# Design review of a minibinder against a bacterial L,D-TPase domain protein

The target was a bacterial L,D-TPase catalytic domain-containing protein.

Target sequence: MVDDIIVKSRDKETVAIVVNKSERSLTIYKGGIPFRVYSVGLGRNGSKDKLYAGDGATPEGRYHIIKKLANSHYYKALLINYPNEEDRRQFIREKRLGNIPRKAGMGGLIEIHGGGKDNMTYGCIALDNKPMDEVFNLVNVGTPVAIVGAVDYENSIAAAIKGL

Starting binder sequence: DDDDDEALREFRRRVRKLRRGYRRIYRKLKRLLRRAQDDGDADGARRYRKKMRLARIVFRFMLRMAVEFYREKRQ

All structures and outcomes reported here were computed rather than measured, and remain plausible but untested predictions.

## Trial 1: L18Y

L18Y, in the binder's first helix, was predicted to weaken binding severely. The leucine had rested against target Y153, whereas the tyrosine variant could not be placed on the target with confidence. A large, rigid ring may have been too much for the available space. The starting design remained the parent, the best design so far and the basis for the next substitution.

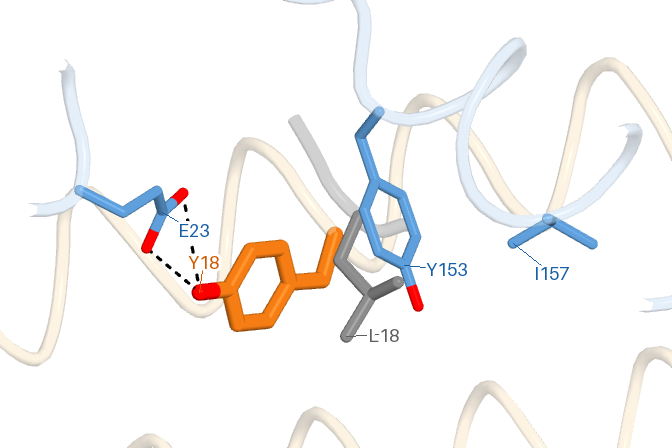
L18Y with target E23, Y153 and I157, showing the old side chain in gray, the new one in orange and the target residues in blue. In every panel, a dashed line is a polar contact in that particular model; the discussion ignores those that don't recur across predictions.

## Trial 2: F69L

The second-helix substitution F69L outperformed the parent in silico and was carried forward. Phenylalanine had lain across target strand residues S25, V37, Y38 and S39. Leucine kept all of these but S25, and binder E72 gained a hydrogen bond to the backbone of target S39. The smaller hydrophobic side chain may have let this end of the helix settle more comfortably against the strands.

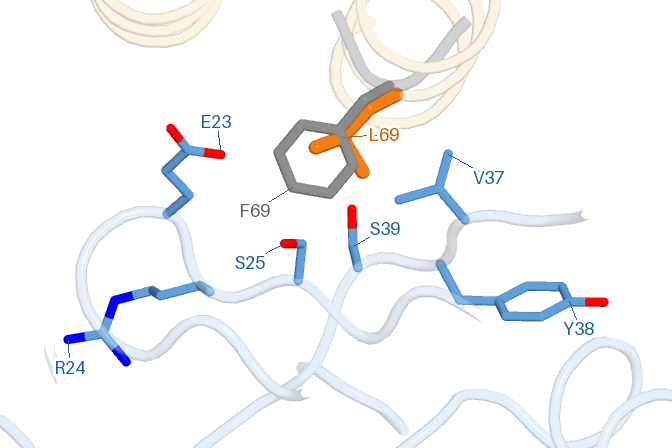
F69L with target E23, R24, S25, V37, Y38 and S39.

## Trial 3: L29F

L29F, in the first helix, left predicted affinity about the same and was not kept. Leucine had only grazed target I161, and phenylalanine made fuller contact with it. Elsewhere, binder E72 came against target S39 and binder K73 hydrogen-bonded to the backbone of target E23, while binder I25 and L69 lost their respective contacts with target A158 and Y38. These gains and losses may have cancelled out.

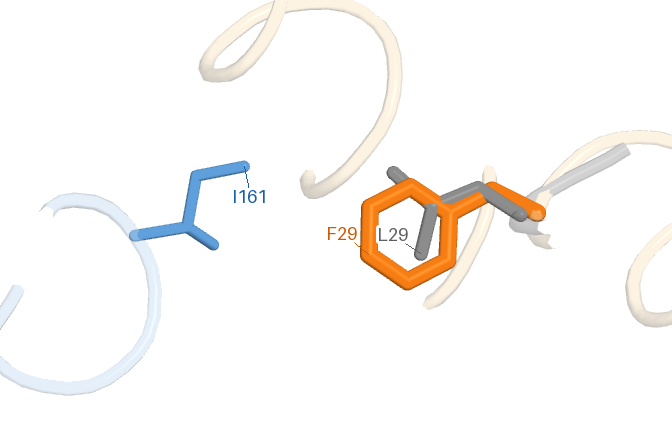
L29F beside target I161.

## Trial 4: E72D

Shortening an acidic side chain near the end of the second helix, E72D, made little difference to modelled binding. Glutamate had hydrogen-bonded to the backbone of target S39, and aspartate also bonded to that serine, while binder K73 gained a bond to the backbone of target E23. Both acids sat close to target D128, so any repulsion between the negative charges probably persisted. The parent kept E72.

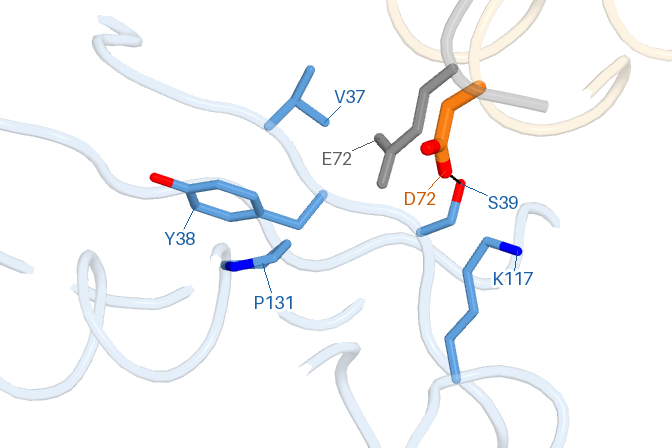
E72D with target V37, Y38, S39, K117 and P131.

## Trial 5: L18F

L18F was expected to reduce affinity sharply and was discarded. In place of the leucine's contact with target Y153, there was again no reliable bound arrangement. Since phenylalanine lacks the hydroxyl of tyrosine, the shared result pointed to aromatic bulk as the likely problem at this position.

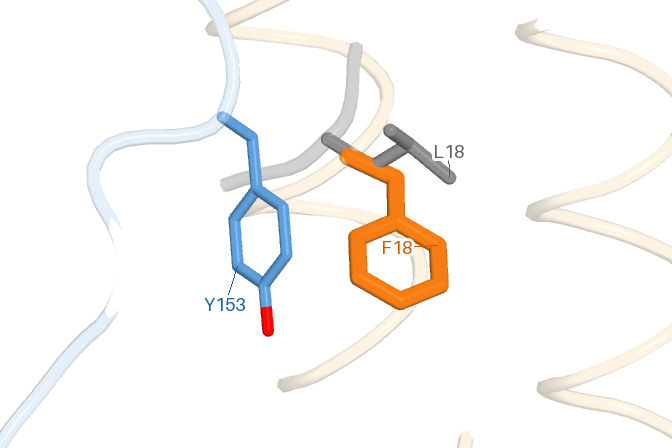
L18F beside target Y153.

## Trial 6: A55E

With A55E in the second helix, the design greatly underperformed the parent in silico, and alanine was retained. Its methyl group had sat just within reach of target I157 and I161, and the glutamate variant yielded no trustworthy complex. A longer, charged side chain would probably crowd these isoleucines and shed water without finding a compensating partner.

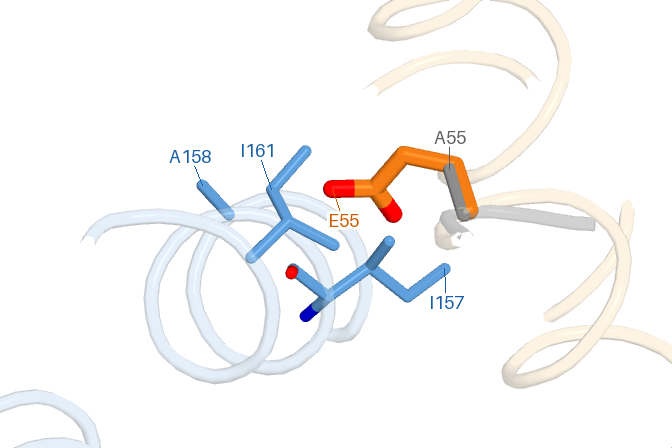
A55E, with the variant laid onto the parent's pose, near target I157, A158 and I161.

## Trial 7: K51R

Predicted binding was essentially unchanged by K51R, which was not adopted. This second-helix lysine had brushed target I161, K162 and L164, and arginine made similarly light contact with I161 and K162. Exchanging one long, positive side chain for another apparently mattered little where neither was firmly engaged.

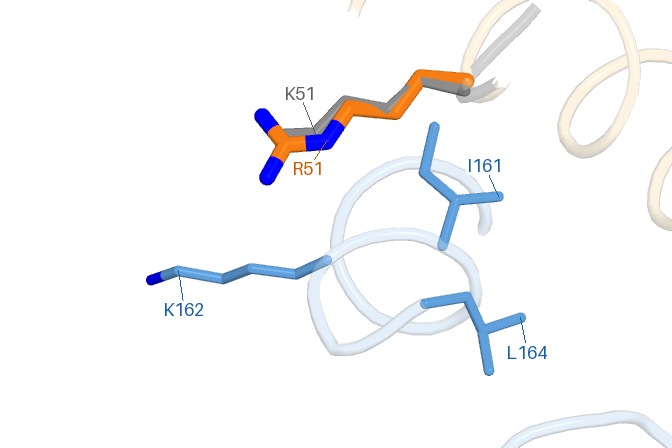
K51R with target I161, K162 and L164.

## Trial 8: L69E

L69E was predicted to diminish binding drastically, so the parent kept its leucine. That residue had covered target V37, Y38 and S39, but with glutamate the binder's position became uncertain. Both phenylalanine and leucine had supported a complex, suggesting that this strand surface suited a nonpolar partner and could not readily accommodate a carboxylate.

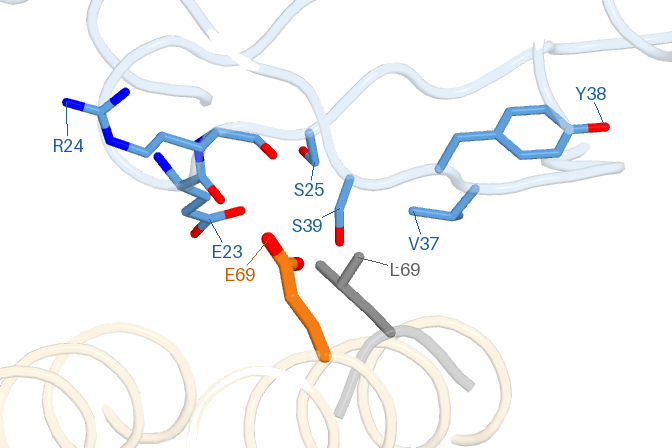
L69E with target E23, R24, S25, V37, Y38 and S39.

## Trial 9: Y22V

A large loss of predicted affinity followed Y22V in the first helix, and the substitution was dropped. Tyrosine had leaned on target I157, and no dependable binding mode emerged with valine. The shorter side chain probably could not span the distance to the target helix, although valine's lower preference for helices may also have contributed.

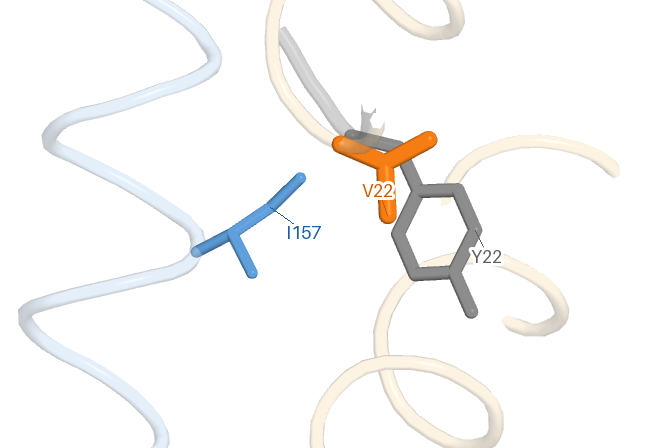
Y22V beside target I157.

## Trial 10: R14H

R14H, in the first helix, was expected to enhance affinity and became part of the parent. Arginine had engaged target E23 through a salt bridge, a backbone hydrogen bond and close packing. Histidine gave up the salt bridge but touched and hydrogen-bonded to both E23 and target Y153.

Binder E10 also gained a salt bridge with target R24, binder E72 met target S39, and binder K73 bonded to the backbone of target E23, while binder L69 lost contact with target Y38. A more compact residue may have fitted better between E23 and Y153, with some of the benefit arising from the surrounding adjustments.

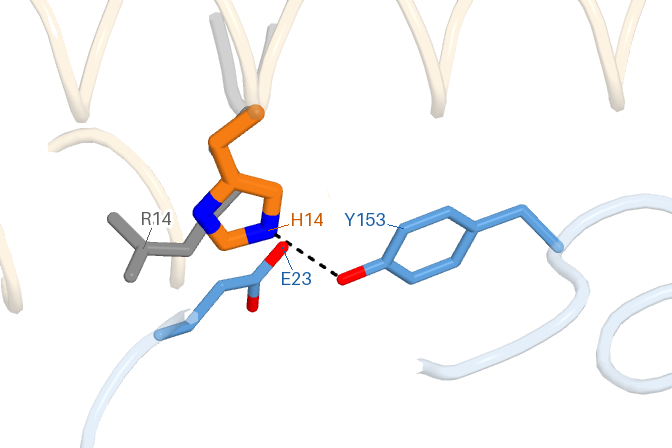
R14H with target E23 and Y153.

## Trial 11: E10D

E10D performed on a par with the parent in silico and was not carried forward. The first-helix glutamate had formed a salt bridge with target R24, whereas the shorter aspartate only skimmed target E23. Losing the bridge at no clear cost suggested that it contributed little, as is common for ion pairs exposed to water.

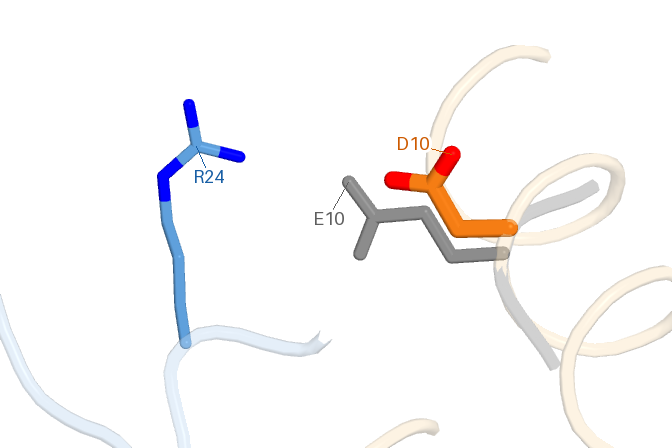
E10D beside target R24.

## Trial 12: M62Y

In the second helix, M62Y was predicted to strengthen binding and was kept. Methionine had contacted target P34, S156 and I157. Tyrosine preserved those contacts, extended to target Y29 and Y153, and hydrogen-bonded to Y29. Binder E72 also gained a hydrogen bond to target S39. The ring appeared to fill the space between the target's strands and helix more completely while bringing its hydroxyl to a polar partner.

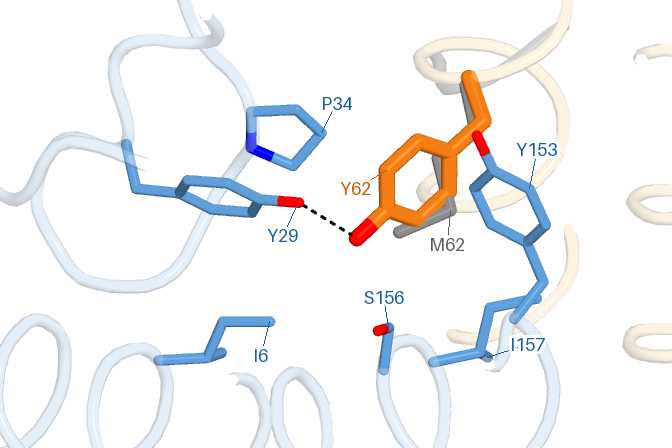
M62Y with target I6, Y29, P34, Y153, S156 and I157.

## Trial 13: I25V

I25V had no appreciable effect on computed affinity, and the parent retained isoleucine. This first-helix residue had sat against target I157 and A158. Valine kept I157 and exchanged A158 for target E154, while binder L54 picked up target I161. The interface seemed able to absorb the slightly smaller side chain by redistributing its contacts.

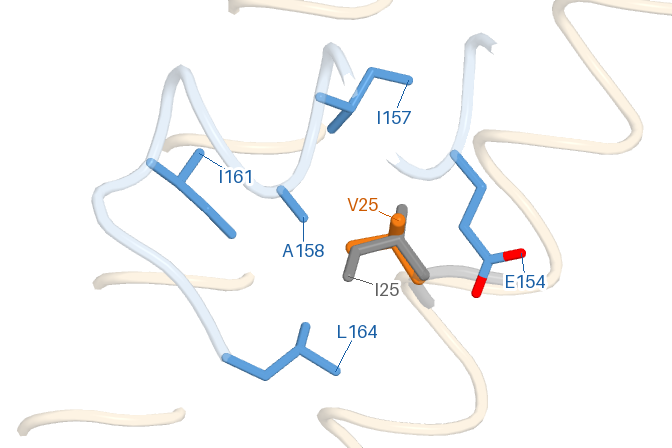
I25V with target E154, I157, A158, I161 and L164.

## Trial 14: M65L

M65L was predicted to boost binding, giving a new parent. From the second helix, methionine had reached target T27, P34 and V37. Leucine left T27 and lay along the continuous stretch of P34, F35, R36 and V37. The gain came despite losing the salt bridge from binder K28 to target E154 and a hydrogen bond from binder E72 to target S39. A branched, less flexible side chain may have matched the strand well enough to outweigh both.

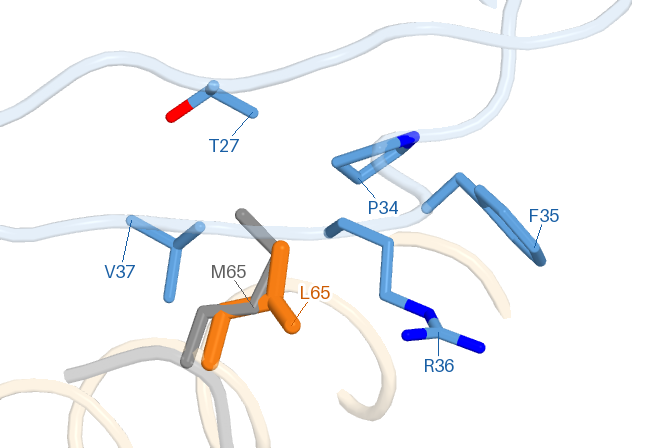
M65L with target T27, P34, F35, R36 and V37.

## Trial 15: H14F

H14F underperformed in silico and was set aside. Phenylalanine still contacted target E23 and Y153 but could not reproduce histidine's hydrogen bonds to them, and a new contact between binder E72 and target Y38 did not make up the difference. The larger nonpolar ring may have fitted poorly beside the acidic E23, although this trial alone could not separate shape from hydrogen bonding.

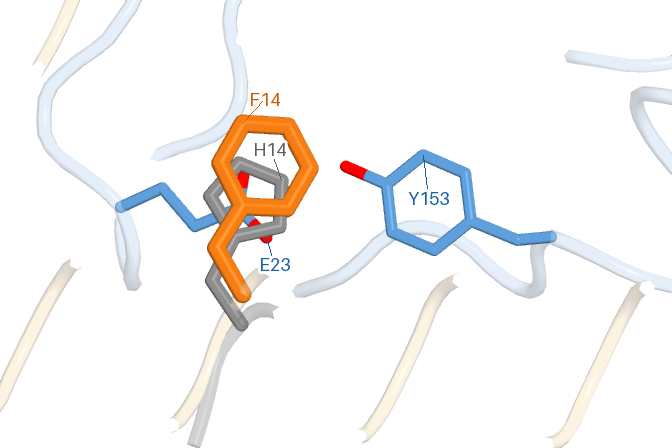
H14F with target E23 and Y153.

## Trial 16: R47K

Expected affinity stayed about level with R47K, so the parent was unchanged. Neither arginine nor lysine made a lasting contact with the target from this second-helix position, consistent with the neutral result. Elsewhere, binder K28 regained its salt bridge to target E154, and binder Y62 lost contact with target S156.

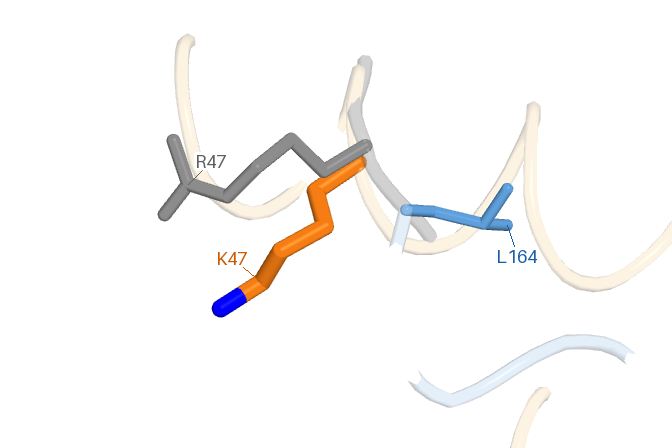
R47K with target L164.

## Trial 17: L18I

L18I was predicted to strengthen binding and was adopted. Both side chains rested against target Y153, so the local contact did not explain the gain. Around it, binder K17 formed a salt bridge with target E23, binder A55 closed on target I161 and binder E72 met target Y38, while binder Y62 lost target S156. Isoleucine has the same size as leucine but branches nearer the backbone, which may have adjusted how the binder sat without adding aromatic bulk.

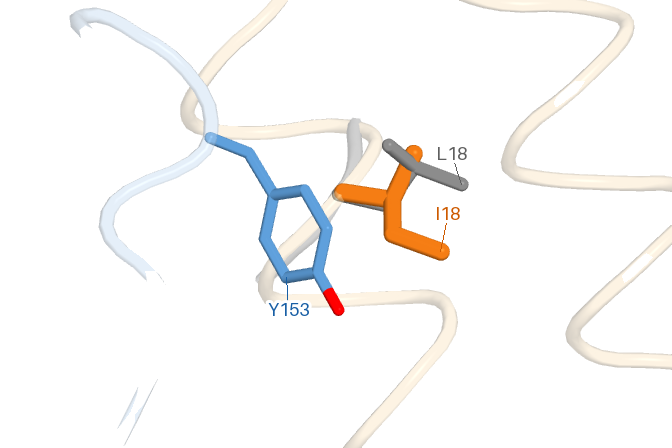
L18I beside target Y153.

## Trial 18: H14L

H14L roughly matched the parent in silico, and histidine stayed. In this parent, histidine touched target E23 and Y153 and hydrogen-bonded only to Y153. Leucine kept both contacts without the bond, which therefore seemed dispensable. Together with the poorer results for arginine and phenylalanine in earlier designs, this suggested that moderate size mattered more than polarity at position 14.

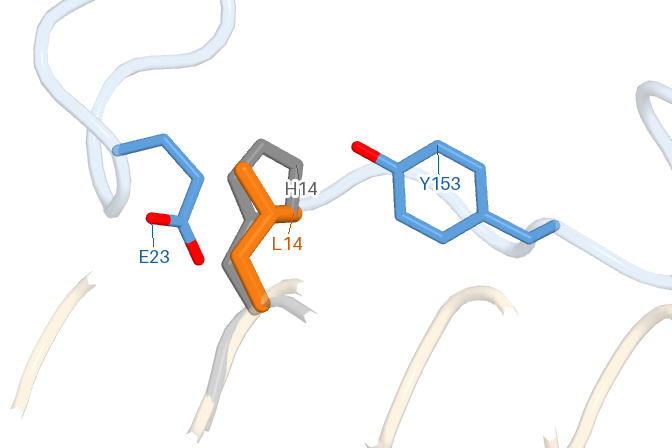
H14L with target E23 and Y153.

## The final design and what the target favored

The best design came from trial 17 and carried R14H, L18I, M62Y, M65L and F69L. It far outperformed the starting binder in silico, and its interface was predicted with confidence.

Final binder sequence: DDDDDEALREFRRHVRKIRRGYRRIYRKLKRLLRRAQDDGDADGARRYRKKMRLARIVFRFYLRLAVELYREKRQ

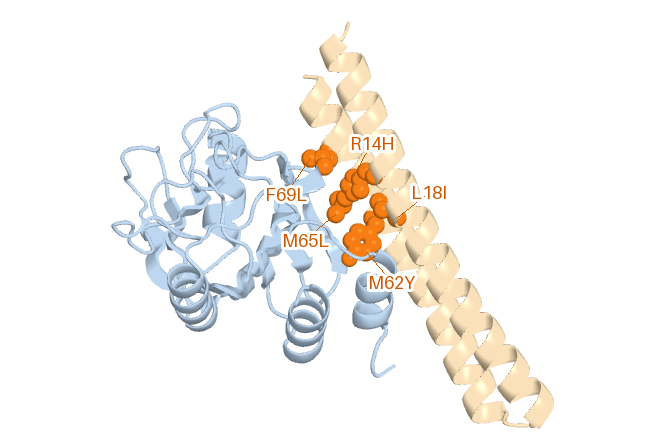
The whole final complex, with the target in pale blue, the binder in pale orange and the side chains that differ from the start as orange spheres.

The predictions favored a largely hydrophobic face with closely matched side-chain sizes. Along the target strand from P34 to S39, leucines at binder positions 65 and 69 did better than methionine and phenylalanine, respectively. Tyrosine was preferred at binder position 62, where it linked target Y29 and P34 with Y153 and I157. Around target Y153, the favored binder residues were a medium-sized histidine or leucine at 14 and an aliphatic side chain at 18, with isoleucine the best tried. Against target I157 and I161, the predictions supported keeping the binder's large Y22 and small A55.

Conservative substitutions at binder positions 10, 25, 47, 51 and 72, and a larger hydrophobe at 29, changed little, and individual salt bridges appeared expendable. The changes to avoid, given their large predicted losses in binding, were aromatic rings at 18, shortening Y22 to valine, and placing glutamate against the target's nonpolar surfaces from position 55 or 69.